Biochemist: The target is the head-to-tail stopper from Emalynvirus, possibly one domain of it: MNVAVRYHKKEFLGLGGPEEYKEVNEVIAVYRDVPREMIPPSGEAILVEDTAYIIAGQLWDLKGHNVTLEVE

The starting design is an 82-residue minibinder: PSLEDLYREAKEQIEEDEGDLLRAMGEEAGREFIRRFSEAIDRRDLDRQREILREYDRKFGYAATLVLTNIMVIVQEAINLQ

Co-folded model of the target and the binder:
């Protein structure tokens, strides 16, 4: 299975007020040929470049043999 | 695999995925992606290849991620080999 890790979060811009957030939505890592049993379920963490991210969701593309892990 | 093998794989992957790319992005954007990405392969410019992949993933969201993932892993392997 090919794996994409997709980061989605509203990041605080530090300008004051709740309207000072921006949405971040991007693929931050990909992994080729990951054994299916090594792909963690939602609710667990994955380490990307020394930062731990929580898996909030998964999108499995069985035809394309890949999975997208949505992390925050 | 060599860098040249991976460049060839990336071109083969976009050829295989052309229909899915056009469906995920629309014909105009999908053909522009293929043109720009193929050009970056021809230039052996891995940073540009990664930039183009990120640009289109951000623009078209999860529909693009489903198709682009299998291309991104080839480019990442080439970056790691470098």
């Amino acid at each position: 299975m090919n794996v994409a890790v997709r980061y989605h979060k509203k990041e605080f811009l530090g300008l004051g007020g709740p309207e000072e957030y921006k949405e971040v939505n991007e693929v931050i890592a990909v992994y080729r040929d990951v054994p299916r049993e090594m792909i963690p379920p939602s609710g667990e963490a994955i380490l990307v470049e020394d930062t731990a991210y929580i898996i909030a969701g998964q999108l499995w593309d069985l035809k394309g043999h890949n999975v997208t892990l949505e992390v925050e | 695999p060599s860098l040249e093998d991976l460049y060839r794989e990336a071109k083969e992957q976009i050829e295989e995925d052309e229909g899915d790319l056009l469906r995920a992005m629309g014909e105009e954007a999908g053909r522009e992606f293929i043109r720009r990405f193929s050009e970056a392969i021809d230039r052996r410019d891995l940073d540009r290849q990664r930039e183009i992949l990120r640009e289109y993933d951000r623009k078209f969201g999860y529909a693009a991620t489903l198709v682009l993932t299998n291309i991104m892993v080839i480019v990442q392997e080439a970056i790691n080999l470098q």

Where do they meet?

Structural biologist: The binder's fourth helix lies across the target's strands, on a surface that includes Ala4, Val27, Val30 and Leu59. Acidic residues from helices 1, 3 and 4 pair with the target's Arg6 or Arg32. All the structures and effects here are computed predictions, judged at the interface, rather than measurements.

Biochemist: What happens with E9D and R58Y together?

Structural biologist: Glu9, in helix 1, forms a salt bridge with target Arg32, while Arg58, in helix 3, grazes target Asn25 and Glu26. The mutant scores far below the start and cannot be placed reliably on the target. The shorter aspartate may fail to reach Arg32, but either mutation could be responsible.

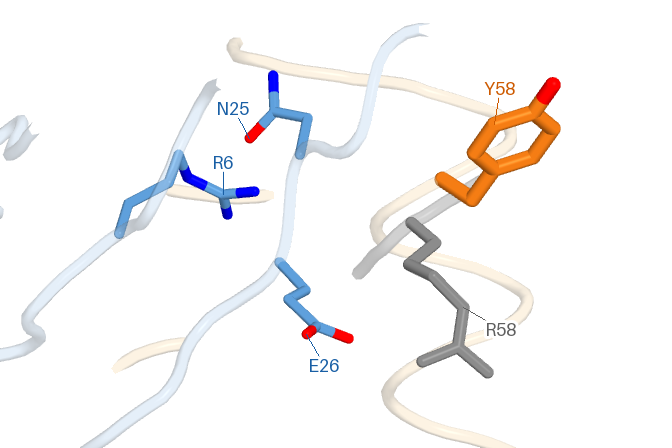
R58Y beside target Arg6, Asn25 and Glu26, with the old side chain gray, the new one orange and target residues blue. Throughout, dashed lines are the polar contacts of just the one model drawn; only those that persist from model to model count as bonds in the text.

Biochemist: And L6A?

Structural biologist: Binder Leu6, in helix 1, only brushes target Arg32. The predicted effect is negative. Alanine makes no lasting contact, and the leucine's bulk may help support the helices near that arginine.

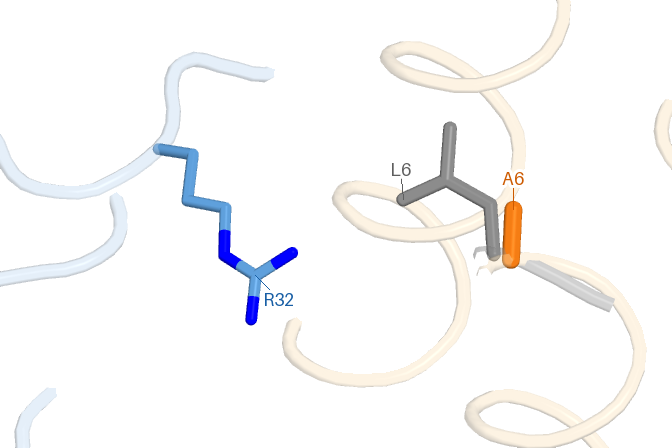
L6A beside target Arg32.

Biochemist: What about V73A, in helix 4?

Structural biologist: Val73 nestles among target Asn2, Val30 and Arg32. Trimming it is predicted to impair binding. Alanine no longer reaches Val30, and binder Gln76 loses it too, so valine's branches probably fill space that a methyl group leaves empty.

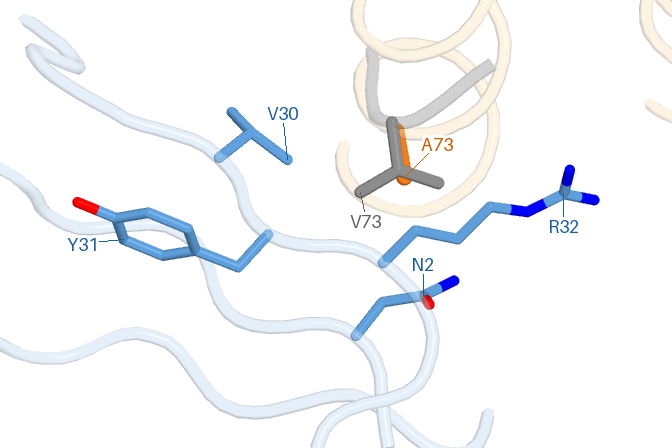
V73A with target Asn2, Val30, Tyr31 and Arg32.

Biochemist: What does T65N do?

Structural biologist: Thr65, early in helix 4, hydrogen-bonds to target Arg6 and rests against target Thr68. The mutant scores above the start and becomes the working design. Asparagine hydrogen-bonds to both, and binder Asp57 trades a backbone hydrogen bond with Arg6 for one with target Val27. Some nearby packing is lost, but the longer amide may suit this polar patch better.

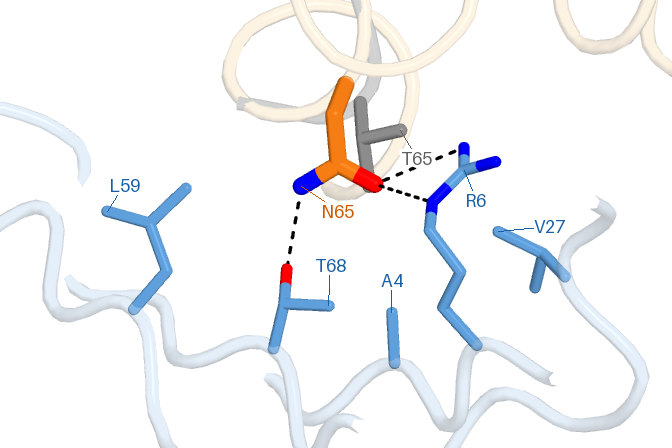
T65N with target Arg6, Val27, Leu59 and Thr68.

Biochemist: On that background, what about G61P with Y62L?

Structural biologist: Gly61, in the loop before helix 4, skims target Arg6. Tyr62 lies against target Arg6, Leu59 and Glu70, hydrogen-bonding to the glutamate. The predicted effect is positive, and both mutations join the working design. Proline lightly touches target Arg6 and Asn25, and leucine has no stable contact. Binder Asn65 now settles against Arg6 and Leu59, although helix 3 loses links to target Glu26 and Val27. A stiffer loop or removal of the bulky ring might let helix 4 seat better.

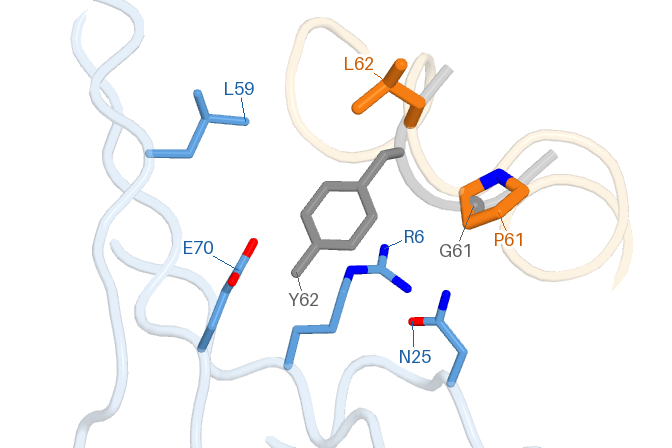
G61P and Y62L with target Arg6, Asn25, Leu59 and Glu70.

Biochemist: What if position 65 now goes back, with N65T?

Structural biologist: Asn65 here hydrogen-bonds to target Arg6 and leans on it, along with target Leu59 and Thr68. The mutant scores about level with the working design, so asparagine stays. Threonine keeps the hydrogen bond and the Thr68 contact. Asparagine's earlier advantage apparently depends on its surroundings.

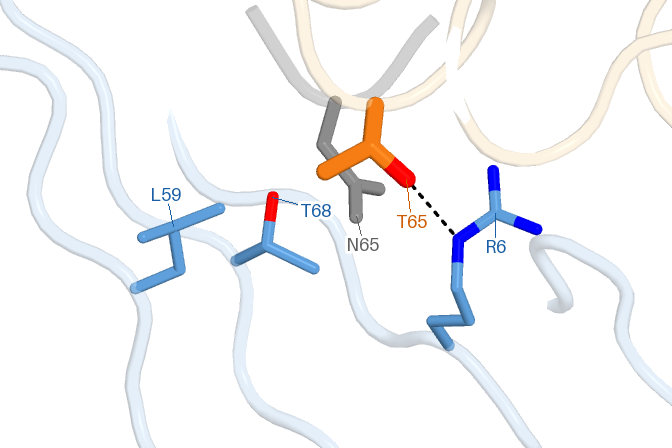
N65T with target Arg6, Leu59 and Thr68.

Biochemist: And next door, A64Y?

Structural biologist: Ala64 makes only glancing contact with target Arg6. The mutation is predicted to impair binding. Tyrosine finds no steady partner, while binder Asn65 loses its Arg6 hydrogen bond and binder Thr69 loses target Ala4. The large ring may shift how the helix sits.

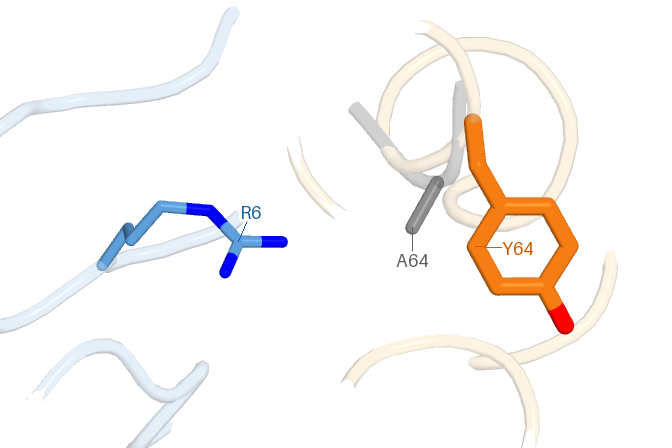
A64Y beside target Arg6.

Biochemist: How does N65V fare?

Structural biologist: It replaces the amide that bonds to target Arg6 and touches target Leu59 and Thr68. The mutant scores below the working design. Valine keeps only the Leu59 contact. Since the similarly shaped threonine is tolerated, the missing polar group is the likely cause.

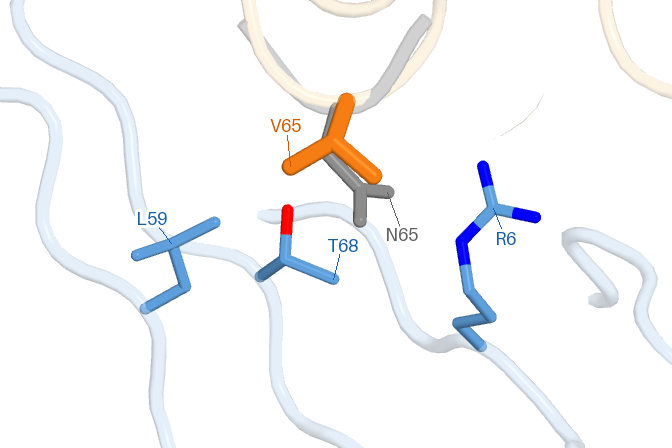
N65V with target Arg6, Leu59 and Thr68.

Biochemist: What about L6R with V73K?

Structural biologist: Binder Leu6 sits at the fringe of target Arg32, and Val73 fits against target Asn2, Val30 and Arg32. The predicted effect is strongly negative, with no dependable binding arrangement. Both mutations put positive charge near Arg32, so repulsion is plausible, though their shares cannot be separated.

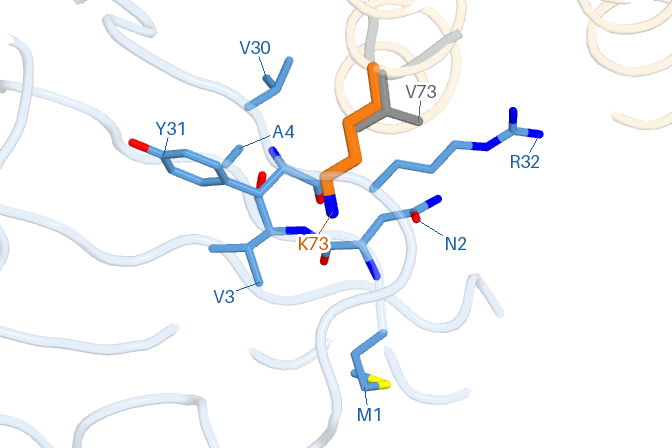
V73K laid onto the earlier design's pose, with target Asn2, Ala4, Val30 and Arg32.

Biochemist: And N70M with E77M?

Structural biologist: In helix 4, Asn70 hydrogen-bonds to target Asn2 and the backbone of target Gly64, while Glu77 forms a salt bridge with target Arg32. This pair is predicted to impair binding severely, and the complex is too uncertain to read contacts from. Methionine offers neither an amide nor a charge, which could matter at either position.

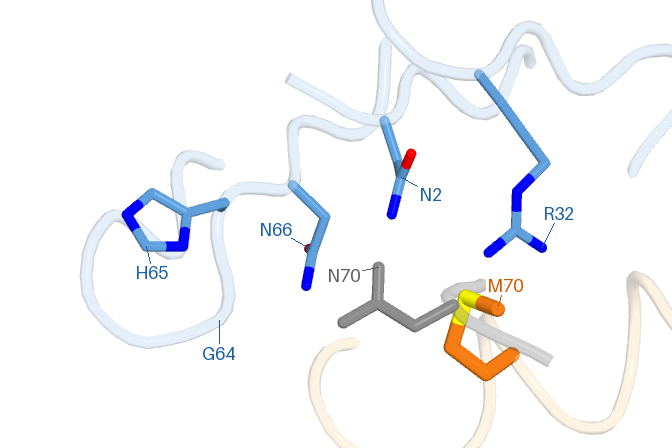
N70M with target Asn2, Arg32, Gly64 and Asn66.

Biochemist: What comes of E9F with I74V?

Structural biologist: Glu9 pairs with target Arg32, which Ile74 in helix 4 scarcely reaches. The mutant scores far below the working design. Neither new residue holds a target contact, and helix 4 loses some packing, although binder Arg54 gains a salt bridge with target Glu26. Losing the Glu9 charge is a likely cause, but I74V may contribute.

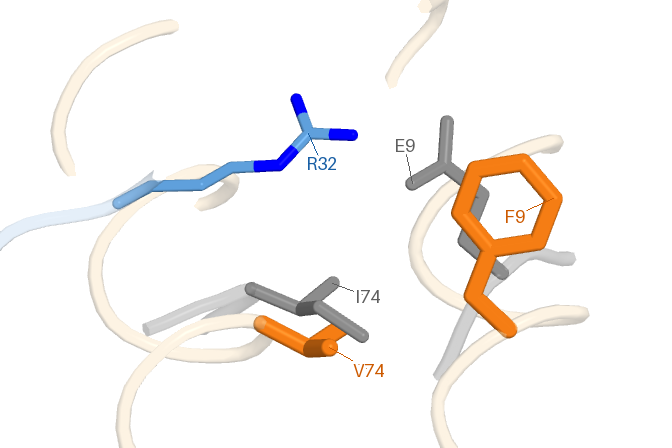
E9F and I74V beside target Arg32.

Biochemist: And E9Y alone?

Structural biologist: Here only the glutamate that pairs with target Arg32 changes. The predicted effect is again strongly negative. Tyrosine merely grazes the arginine. Together with the aspartate and phenylalanine mutants, this suggests that position 9 needs a negative charge, and perhaps glutamate's reach as well.

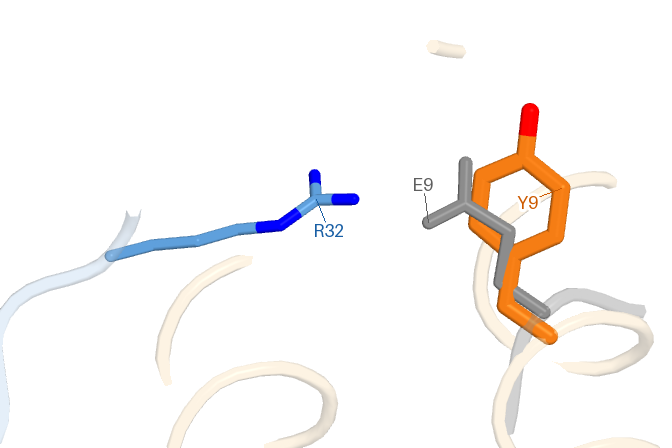
E9Y beside target Arg32.

Biochemist: What does L6Y do?

Structural biologist: Binder Leu6 has just its light touch on target Arg32. The mutant scores below the working design. Tyrosine's contact is equally faint, and although binder Glu77 gains packing against Arg32, helix 4 loses contacts with target Ala4, Val30 and Asp61. Since both smaller and larger residues fare worse, leucine may be the size that best supports the binder's helices.

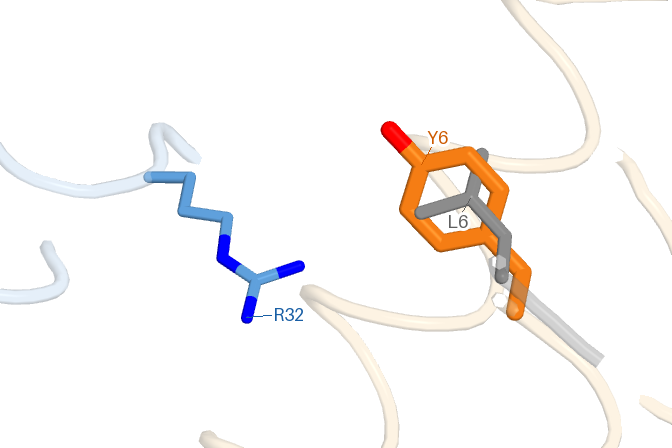
L6Y beside target Arg32.

Biochemist: How about Q76R with E77D?

Structural biologist: Near the end of helix 4, Gln76 rests on target Val30 and Glu77 pairs with target Arg32. The combination is predicted to impair binding. Yet Arg76 keeps the Val30 contact and adds a hydrogen bond to its backbone, and Asp77 retains the salt bridge. The contacts don't explain this result.

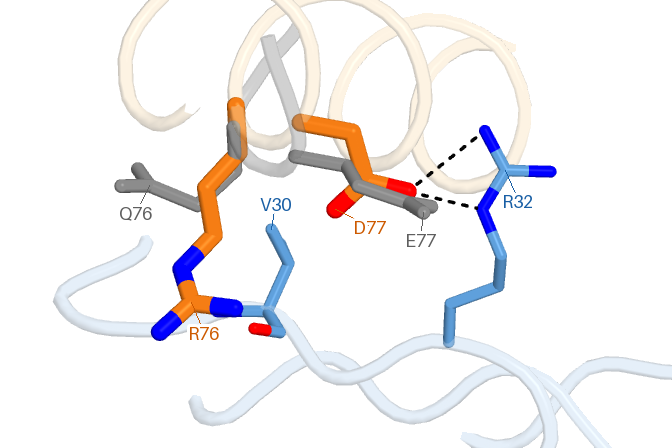
Q76R and E77D with target Val30 and Arg32.

Biochemist: And D57S with M72Q?

Structural biologist: Asp57, in helix 3, forms a salt bridge with target Arg6, and Met72, in helix 4, covers target Val27 and Val30. The mutant scores far below the working design, and no trustworthy placement emerges. Removing a charge partner or putting a polar amide on a hydrophobic patch could each be costly.

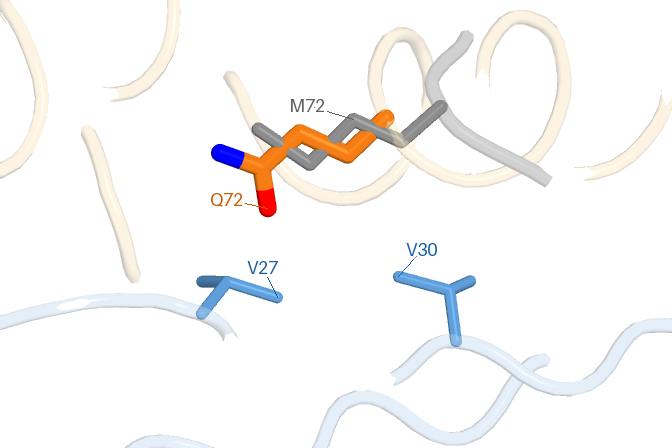
M72Q with target Val27 and Val30.

Biochemist: What happens with L62E and L66H?

Structural biologist: At the start of helix 4, Leu62 has no lasting target contact, and Leu66 lies against target Asp61. The pair is predicted to improve binding, and both enter the working design. His66 hydrogen-bonds to Asp61 and contacts target Leu59, while Glu62 hydrogen-bonds to target His8. These polar matches may outweigh the costs: Glu62 sits near the like-charged target Glu70, and binder Asn65 loses its Arg6 hydrogen bond and some packing. Neither mutation can be credited alone.

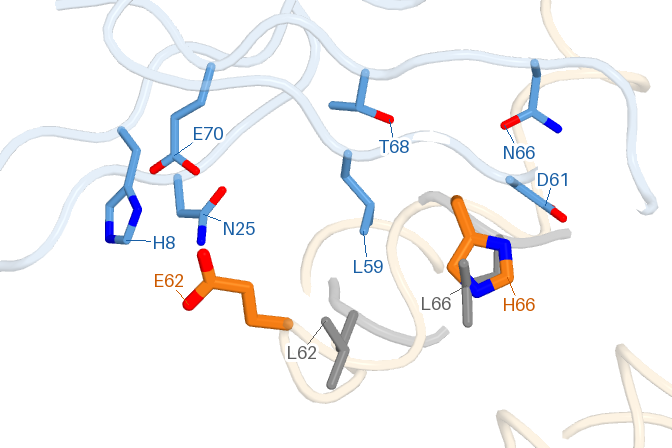
L62E and L66H with target His8, Leu59, Asp61 and Glu70.

Biochemist: What about E16K?

Structural biologist: Glu16, in helix 1, has no steady partner on the target. The predicted effect is neutral, and the working design keeps glutamate. Lysine finds no partner either, which probably explains the tolerance, although binder Asn65 loses its contact with target Arg6.

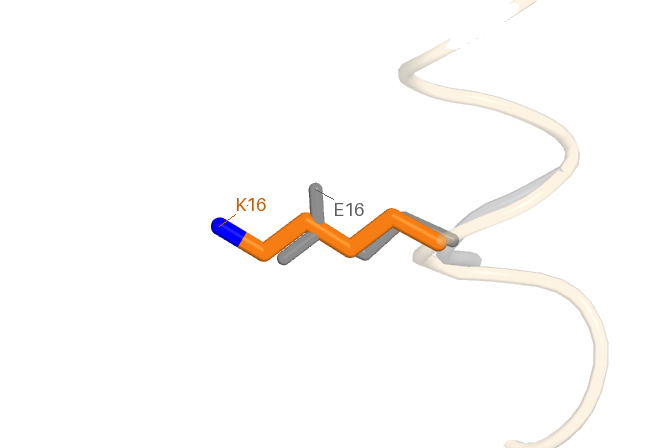
E16K, with no target residue close enough to draw.

Biochemist: And D5E with D57A?

Structural biologist: Asp5, in helix 1, makes no sustained target contact, whereas Asp57 pairs with target Arg6. The mutant is predicted to impair binding greatly. Glu5 stays unengaged, and Ala57 only brushes target Asn25 and Val27. The salt bridge disappears, as does binder Glu62's bond to target His8. D57A seems the likelier cause, though the pair alone cannot establish that.

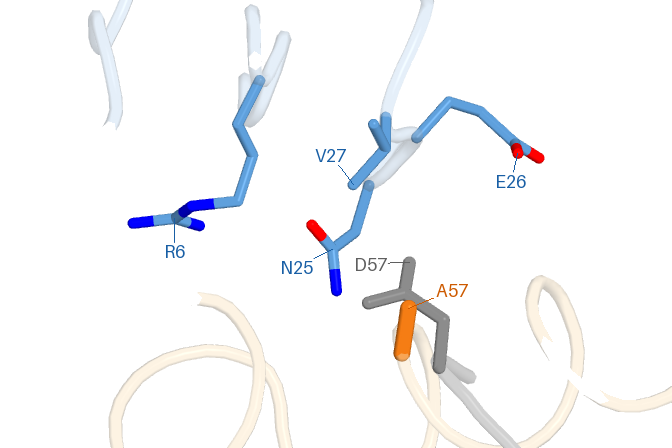
D57A with target Arg6, Asn25, Glu26 and Val27.

Biochemist: What does D5E do by itself?

Structural biologist: It lengthens that same unengaged aspartate. The mutant scores about the same as the working design and is not carried forward. Glu5 still has no stable contact. This points to D57A as the source of the previous large drop, probably through the lost salt bridge with target Arg6.

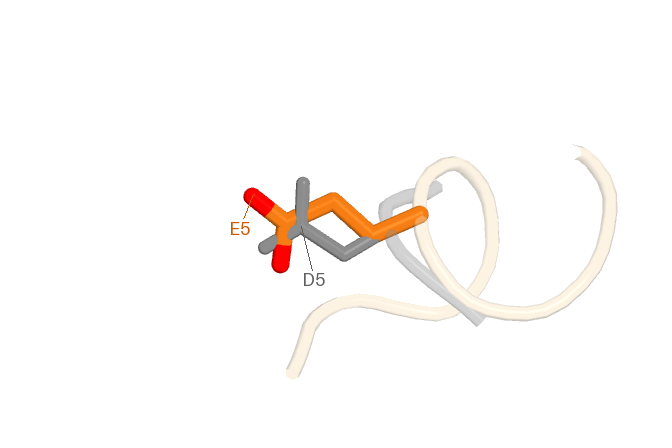
D5E, with no target residue close enough to draw.

Biochemist: Which design is best overall?

Structural biologist: The one carrying G61P, Y62E, T65N and L66H relative to the start: PSLEDLYREAKEQIEEDEGDLLRAMGEEAGREFIRRFSEAIDRRDLDRQREILREYDRKFPEAANHVLTNIMVIVQEAINLQ

It scores far above the starting design, with a confidently predicted interface. Its modelled salt bridges also include binder Asp20 with target Lys63 and binder Arg54 with target Glu26, though no mutant tests those positions.

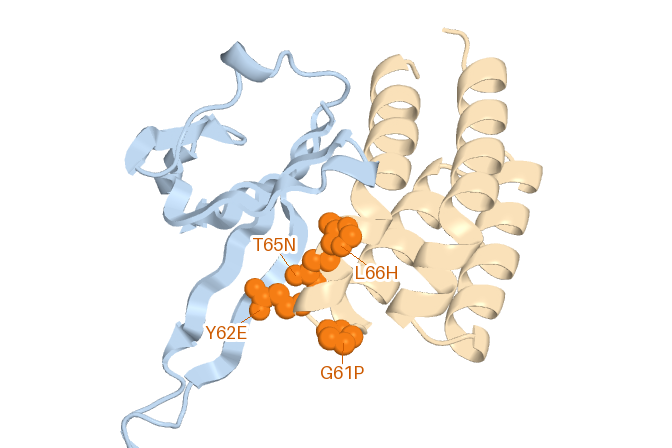
The final complex, with the target pale blue, the binder pale orange and side chains that differ from the start as orange spheres.

Biochemist: So what does this target want from a binder?

Structural biologist: The predictions favor acidic side chains facing its arginines: binder Glu9 for Arg32 and binder Asp57 for Arg6. Glu77 also pairs with Arg32, though its evidence comes only from double mutants.

Along helix 4, they favor hydrophobic cover for target Val27 and Val30, supplied by Val73 and probably Met72, with polar groups where the surface turns polar. That means asparagine or threonine at 65, probably Asn70 for target Asn2 and Gly64, and Glu62 together with His66 for target His8 and Asp61. Pro61 in the preceding loop is favored as part of a pair, and leucine is the best residue tried at binder position 6.

They argue against removing the acids at 9 and 57, shrinking Val73, or putting a bulky ring at 64 or a nonpolar residue at 65. Added positive charge near target Arg32 is probably best avoided too.